The starting design is a 121-residue nanobody (VHH) modelled against a family 2 glycosyl transferase from Acetivibrio thermocellus, of which the sequence shown may be a single domain.

Target: MYDKPLVSVIIPTFNREKLLPKTIDSVINQTYENWELLIVDDKSTDDTKKVVMDYAKKDNRIKYLLNNGNKGPGAARNFGINNCNGKYIAFLDSDDQWLKNH

Starting design: QVQLVESGGGLVQAGGSLRLSCAASGFTSSNAVFYWYRQAPGKEREWVAAIRVDDGYTRYADSVKGRFTISRDNAKNTVYLQMNSLKPEDTAVYYCNVLIPTPNGLYDEYWGQGTQVTVSA

This is the structural model for those sequences.
Amino acid sequence: MYDKPLVSVIIPTFNREKLLPKTIDSVINQTYENWELLIVDDKSTDDTKKVVMDYAKKDNRIKYLLNNGNKGPGAARNFGINNCNGKYIAFLDSDDQWLKNH
Amino acid sequence: QVQLVESGGGLVQAGGSLRLSCAASGFTSSNAVFYWYRQAPGKEREWVAAIRVDDGYTRYADSVKGRFTISRDNAKNTVYLQMNSLKPEDTAVYYCNVLIPTPNGLYDEYWGQGTQVTVSA
């Protein structure tokens, strides 16, 4: 079998209800299809969870995790690594940093 | 058993104030996040405000900033929503909601029954 390996895409997020849809859509629109997307919520105080769950209902590759450990993006990335299943791991920021690098 | 009980709703004239309470029982967690949501007739439930228990971090929807204040009593398992300068568009059922993280990246979620707030012109 010549299937492509699973890639775990980890997005640490905090209070990104407005920005996260663009980032999630960019993963969905990739031509590579064998991925899982782990959104690691660092106990957001906005509607971030609802945004992610709306996506997860439509695509079972998208998963919501609530970080129960140390706060911060480094801890959230580690939490995602400990909970992923991919042969390869990719990190993606939950903001618009890509627009600045064009 | 975890329960959230909202109180403090009622009828008030525009420009008035109300203080909502959410009494939580059946858990004590320094790692929880409490939210206030509201739902007006014919509309979807919308987020209003949140407070994170461990550090007291608060956030508000734009529609209520400067008018509403969320707070928590450190000695009690109770969250408050102070609503000032009320407008008729604040009329809704107000719900308390809590997320409690679990060790495996999952969470427990609980909702209260709601308390009606009616703001007359």

All structures, and whether each change helps or harms binding, are computed predictions that have not been checked by experiment. Numbering is sequential along each chain and follows no antibody scheme.

The nanobody's CDR1, CDR2 and adjoining framework cover a polar target loop, Asp42 to Asp47, with CDR2 also reaching target Phe14 and Asn15. CDR3 lies along the target strand from Tyr64 to Asn67 and forms a salt bridge with Lys49 on a target helix. Each variant is made from, and compared with, the best design so far, called the incumbent.

## Variant 1

Substituting tyrosine 57 to tryptophan in CDR2 and asparagine 104 to proline in CDR3 gives a large predicted loss. In the incumbent, Tyr57 rests against target Phe14 and Thr45, while Asn104 only grazes the target. The variant cannot be placed reliably, so the bulkier ring and the stiffer backbone both remain possible causes.

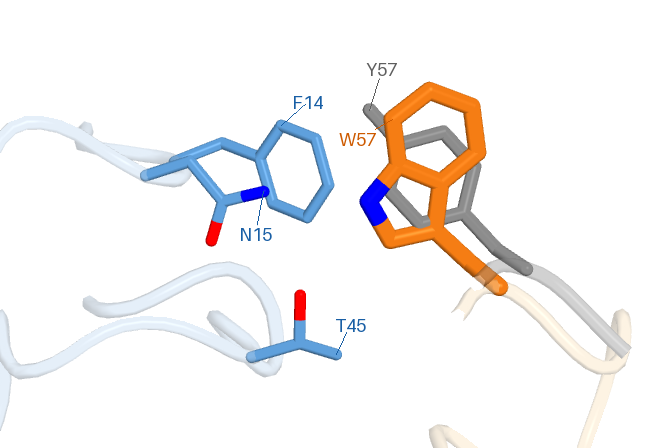
Tyrosine 57 to tryptophan, with the old side chain in gray, the new one in orange, and target Phe14, Asn15 and Thr45 in blue. Dashes in these pictures mark polar contacts in a single prediction; the discussion ignores those that don't recur across predictions.

## Variant 2

With threonine 102 to alanine and glycine 105 to phenylalanine, both in CDR3, computed binding goes up. Position 102 brushes target Asn68 before and after. Phe105 keeps the glycine's backbone hydrogen bond to target Leu66 and adds packing against target Leu65 and Phe79. Elsewhere, binder Leu99 reaches target Leu66, while binder Asn31 leaves target Lys43. Covering the nonpolar patch between strand and helix probably explains the gain, although neither substitution is tested alone. Both carry forward.

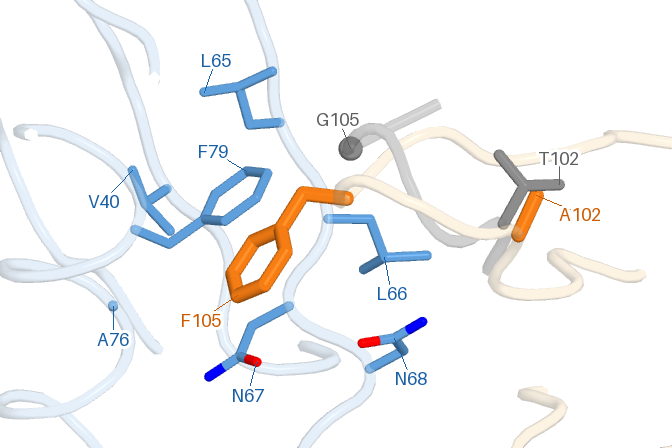
Glycine 105 to phenylalanine and threonine 102 to alanine, with target residues including Leu65, Leu66, Asn68 and Phe79.

## Variant 3

Changing asparagine 104 to phenylalanine and tyrosine 107 to lysine in CDR3 makes a far poorer predicted binder. Asn104 has no stable partner in the incumbent, whereas Tyr107 lies against target Lys49, Tyr64 and Leu66. No dependable binding mode emerges. Plausibly, lysine sacrifices ring packing while bringing positive charge near target Lys49.

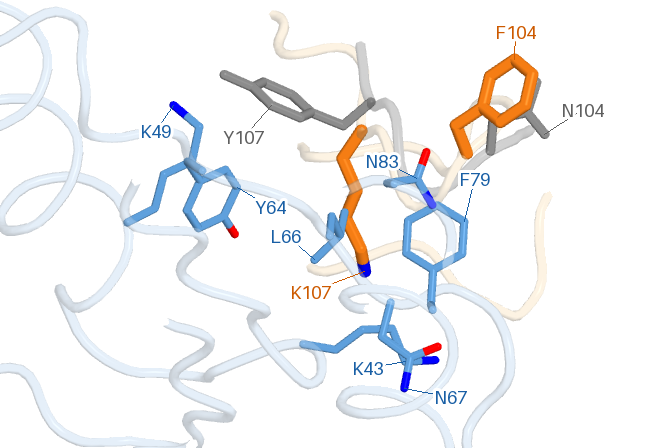
Tyrosine 107 to lysine and asparagine 104 to phenylalanine, overlaid on the incumbent's pose near target Lys49, Tyr64, Leu66 and Phe79.

## Variant 4

The modelled interaction gets much weaker with arginine 52 to glutamate in CDR2 and proline 101 to tyrosine in CDR3. Arg52 spans target Phe14, Lys43 and Thr45 and hydrogen-bonds to that lysine's backbone. Pro101 sits against target Leu66 and Asn68. The new contacts are uncertain, but glutamate cannot donate arginine's hydrogen bond, and removing proline may loosen CDR3.

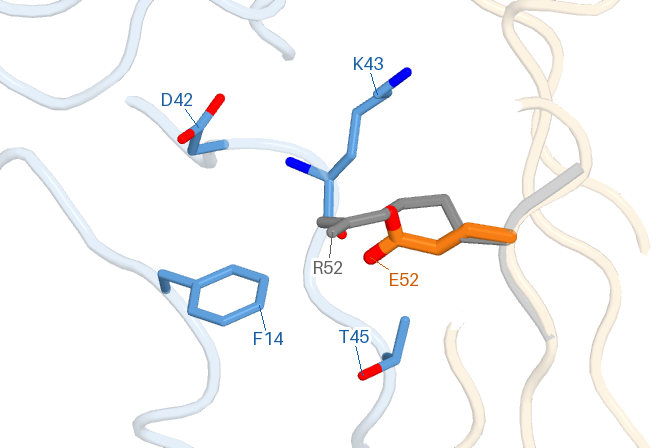
Arginine 52 to glutamate, overlaid on the incumbent's pose beside target Phe14, Asp42, Lys43 and Thr45.

## Variant 5

Tyrosine 57 to lysine in CDR2, paired with leucine 106 to isoleucine in CDR3, ranks far worse. The variant has no convincing placement. Since Leu106 only skims target Leu66, suspicion falls more on exchanging the ring beside target Phe14 and Thr45 for a flexible, charged chain.

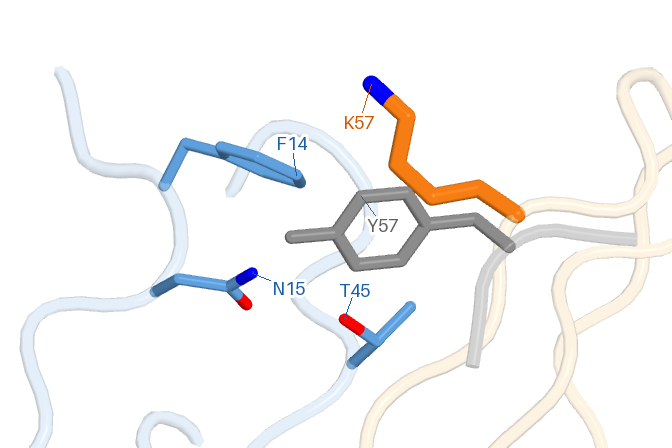
Tyrosine 57 to lysine, with target Phe14, Asn15 and Thr45.

## Variant 6

A predicted gain follows from tyrosine 57 to glutamine and arginine 59 to asparagine, both in CDR2. The old residues lean on target Thr45 and, respectively, target Phe14 and Asn15. Gln57 now hydrogen-bonds to Thr45, while Asn59 packs against that threonine and bonds to its backbone. Neutral amides, which both donate and accept hydrogen bonds, appear to suit this polar loop. The pair joins the incumbent.

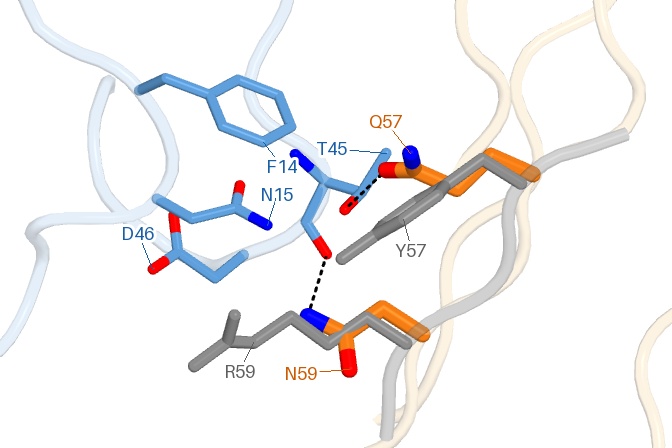
Arginine 59 to asparagine and tyrosine 57 to glutamine, with target Phe14, Asn15, Thr45 and Asp46.

## Variant 7

Isoleucine 100 to phenylalanine and leucine 106 to glycine, both in CDR3, yield a better predicted binder. Each position makes only glancing contact with target Leu66 before and after, and framework Trp47 loses its packing against target Thr45. The contacts do not explain the gain. Both substitutions are kept.

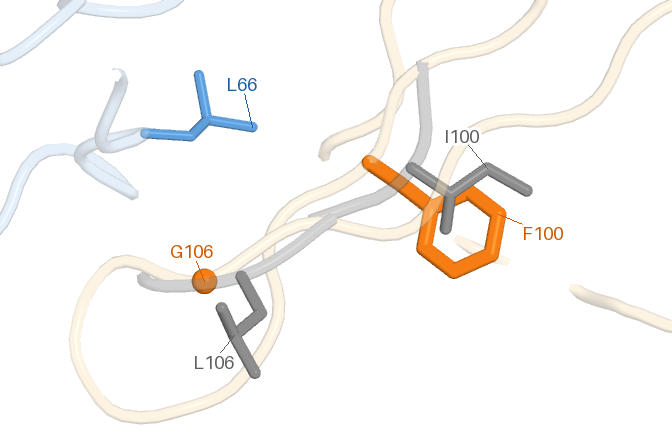
Isoleucine 100 to phenylalanine and leucine 106 to glycine, beside target Leu66.

## Variant 8

Computed binding goes down with asparagine 104 to glutamine and phenylalanine 105 to tyrosine in CDR3. Position 104 loses only marginal contacts. Phe105, however, nestles among target Val40, Leu65, Leu66, Asn67 and Phe79, whereas Tyr105 merely grazes Leu65 and lacks the backbone hydrogen bond. The added hydroxyl may be poorly accommodated in this largely nonpolar site.

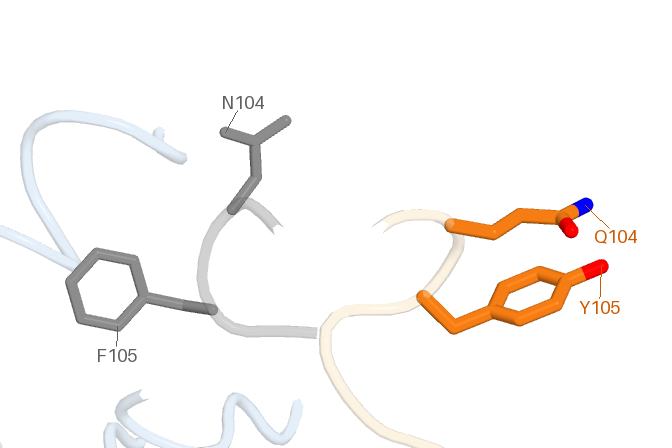
Phenylalanine 105 to tyrosine and asparagine 104 to glutamine, with the incumbent overlaid on the new pose and no target residue close enough to draw.

## Variant 9

The variant carrying glutamine 57 to valine in CDR2 and phenylalanine 105 to tryptophan in CDR3 ranks worse. Valine's side chain cannot keep the hydrogen bond to target Thr45. Trp105 retains the backbone bond and packs against target Val40, Asn67 and Phe79, but no longer against Leu65 or Leu66. Either loss could account for the result.

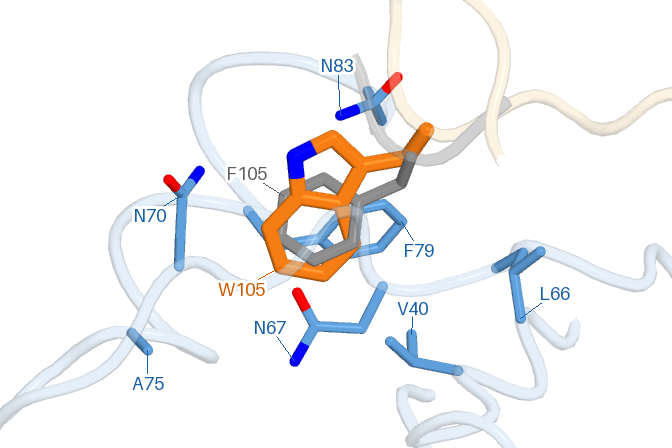
Phenylalanine 105 to tryptophan, with target residues including Val40, Leu66, Asn67 and Phe79.

## Variant 10

Tyrosine 35 to phenylalanine in CDR1 and asparagine 59 to phenylalanine in CDR2 cause a large predicted loss. In the incumbent, Tyr35 and Asn59 hydrogen-bond to the backbone of target Ser44 and Thr45, respectively. The variant's position is unresolved, but phenylalanine can supply neither bond, suggesting that this loop needs polar partners as well as packing.

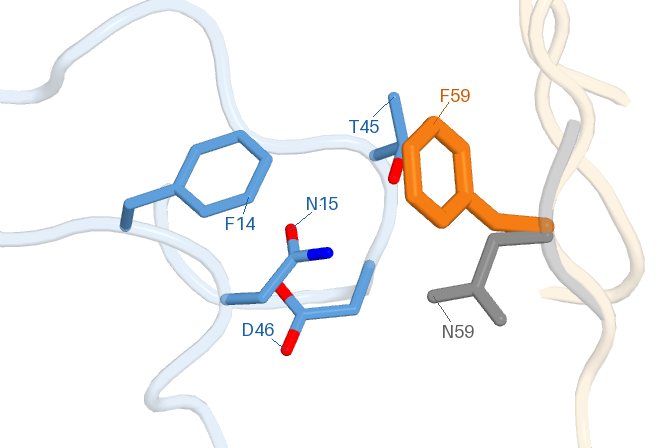
Asparagine 59 to phenylalanine, overlaid on the incumbent's pose near target Phe14, Asn15, Thr45 and Asp46.

## Variant 11

With phenylalanine 100 to tyrosine and tyrosine 107 to asparagine in CDR3, the modelled interaction gets weaker. Position 100 stays peripheral. Asn107 gains hydrogen bonds to the backbone of target Tyr64 and Leu66 but gives up packing against target Lys49 and Leu66. Binder Phe105 also loses its backbone bond and its contact with target Val40. The new bonds apparently do not repay the disturbed fit along the strand.

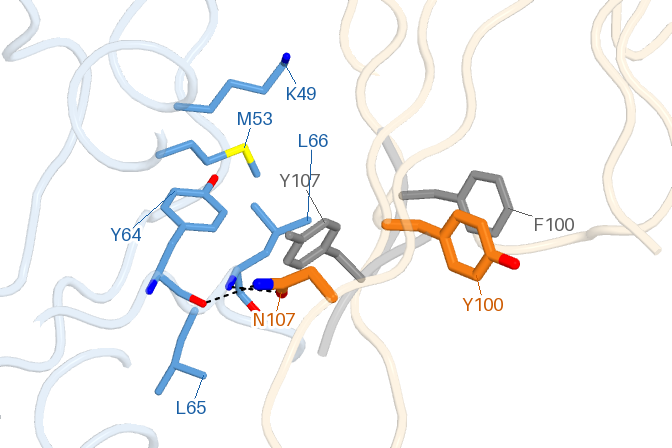
Tyrosine 107 to asparagine and phenylalanine 100 to tyrosine, with target residues including Lys49, Tyr64 and Leu66.

## Variant 12

Valine 33 to asparagine in CDR1, together with glutamate 109 to leucine in CDR3, sends computed binding sharply down. Val33 originally rests on target Lys43, and Glu109 forms the salt bridge with target Lys49. No reliable complex is obtained. Losing the charge pair is a likely contributor, though its effect cannot be separated from that of the polar replacement at 33.

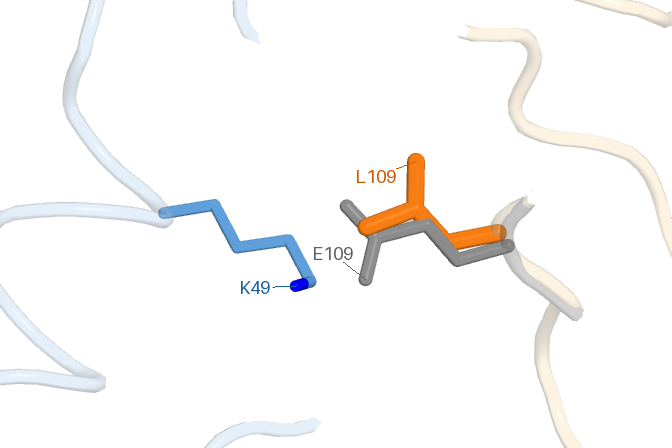
Glutamate 109 to leucine, overlaid on the incumbent's pose beside target Lys49.

## Variant 13

A much poorer predicted binder results from alanine 50 to serine in CDR2 and leucine 99 to tyrosine in CDR3. Ala50 fits against target Thr45, and Leu99 against target Lys49 and Leu66. Both replacements are larger and more polar and may disturb that packing, but the variant is placed too uncertainly to tell.

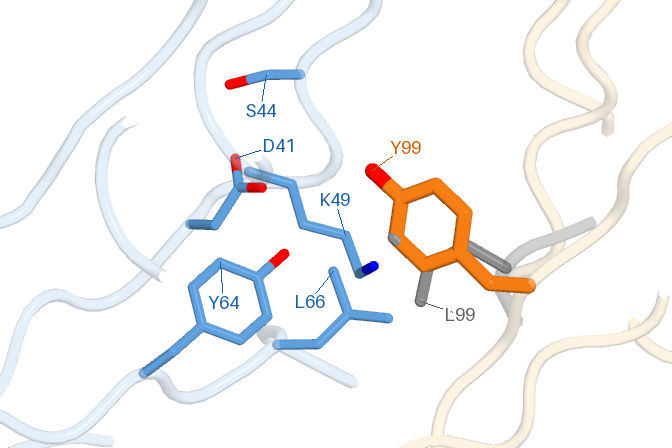
Leucine 99 to tyrosine, with target Asp41, Ser44, Lys49, Tyr64 and Leu66.

## Variant 14

Asparagine 104 to threonine and phenylalanine 105 to leucine in CDR3 produce a predicted loss. Neither new residue stays in contact with the target, so the packing and backbone bond of Phe105 disappear. Because Asn104 is marginal to begin with, this suggests that position 105 needs the right shape as well as hydrophobicity.

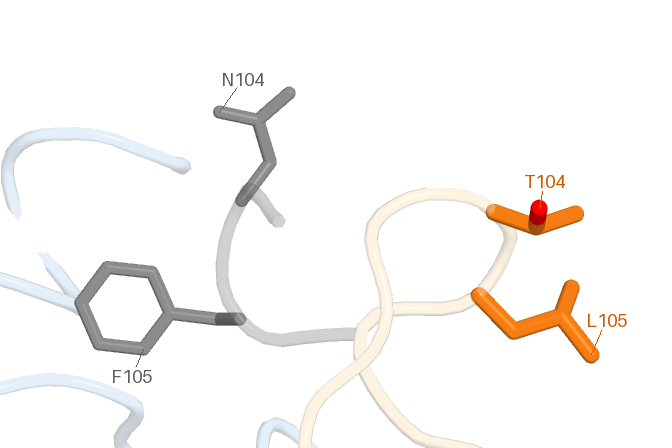
Phenylalanine 105 to leucine and asparagine 104 to threonine, with the incumbent overlaid on the new pose and no target residue within drawing range.

## Variant 15

Combining tyrosine 35 to arginine in CDR1 with asparagine 104 to proline in CDR3 weakens the modelled interaction. Arg35 only brushes target Asp46 and Lys49, abandoning tyrosine's hold on target Ser44 and Thr45. The backbone of Pro104 gains a hydrogen bond to target Asn68, but neighboring Phe105 loses its backbone bond and its packing against target Val40 and Leu65. Disruption at either site could be responsible.

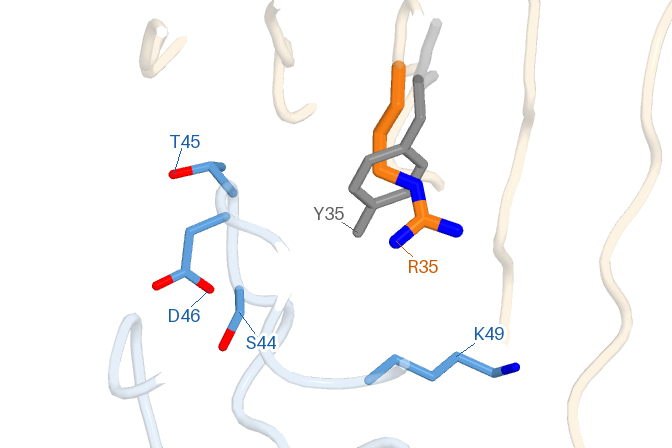
Tyrosine 35 to arginine, with target Ser44, Thr45, Asp46 and Lys49.

## Variant 16

The CDR3 pair phenylalanine 105 to valine and tyrosine 107 to isoleucine ranks worse. Val105 meets target Phe79 and Asn83 on the helix but loses the strand contacts, including the backbone bond. Ile107 keeps target Tyr64 and Leu66 but not Lys49. These smaller, branched side chains seem unable to bridge strand and helix as the rings do.

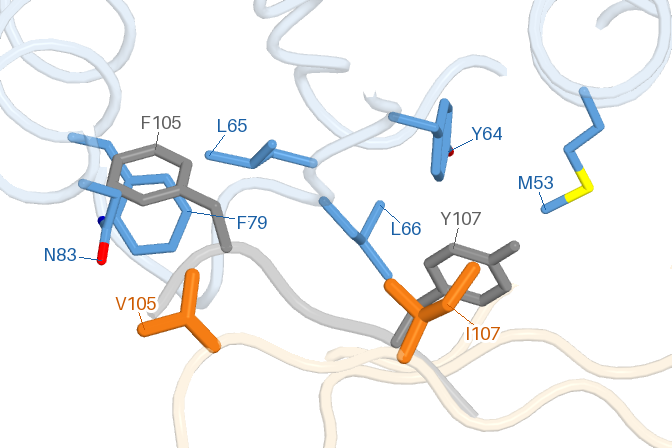
Phenylalanine 105 to valine and tyrosine 107 to isoleucine, with the incumbent overlaid on the new pose near target Tyr64, Leu66, Phe79 and Asn83.

## Variant 17

Computed binding falls steeply with alanine 50 to tyrosine and arginine 52 to lysine in CDR2. The variant adopts no trustworthy orientation. Tyrosine may crowd target Thr45 where alanine fits, and lysine, despite keeping the charge, may not reproduce arginine's packing against target Phe14 or its bond to the backbone of target Lys43.

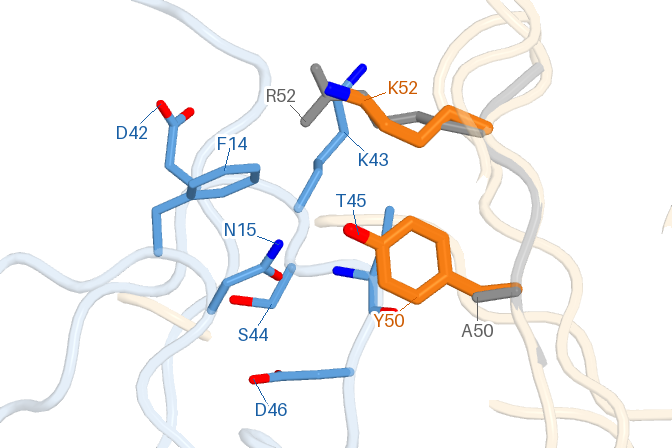
Arginine 52 to lysine and alanine 50 to tyrosine, overlaid on the incumbent's pose near target Phe14, Asn15 and Asp42 to Asp46.

## Final design

Variant 7 is the best design overall. It carries tyrosine 57 to glutamine, arginine 59 to asparagine, isoleucine 100 to phenylalanine, threonine 102 to alanine, glycine 105 to phenylalanine and leucine 106 to glycine. It ranks far better than the starting design, and its interface is predicted with moderate confidence.

Final sequence: QVQLVESGGGLVQAGGSLRLSCAASGFTSSNAVFYWYRQAPGKEREWVAAIRVDDGQTNYADSVKGRFTISRDNAKNTVYLQMNSLKPEDTAVYYCNVLFPAPNFGYDEYWGQGTQVTVSA

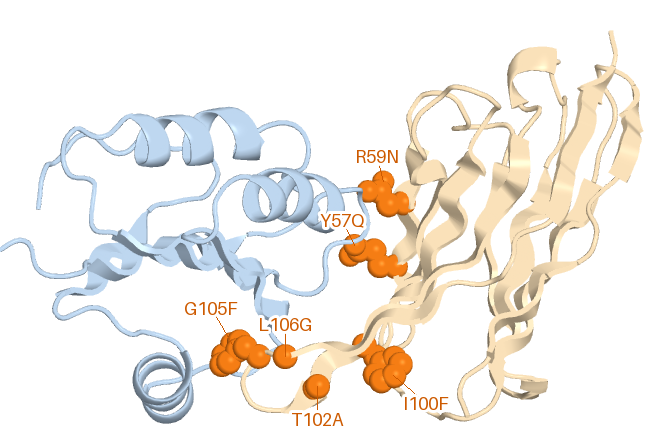
The final complex, with the target in pale blue, the binder in pale orange and side chains that differ from the start as orange spheres.

## What the target favors

Because all substitutions come in pairs, preferences at single positions are inferences. Along the target strand, the predictions favor nonpolar and aromatic packing. Binder Phe105 covers the patch around target Val40, Leu65 and Phe79 while keeping its backbone bond to Leu66. Binder Leu99, Pro101 and Tyr107 surround that same leucine, and an acidic residue at 109 pairs with target Lys49.

At the target loop around Thr45, they favor neutral hydrogen-bonding side chains, namely binder Tyr35, Gln57 and Asn59, supported by a small Ala50 and by Arg52. Binder Phe100, Ala102 and Gly106 accompany predicted gains without a clear contact role.

The predictions argue against enlarging, shrinking or adding a hydroxyl to Phe105, removing the ring at 107 or the charge at 109, adding bulk at 50 or 99, replacing Arg52, and giving up hydrogen bonds to target Ser44 and Thr45.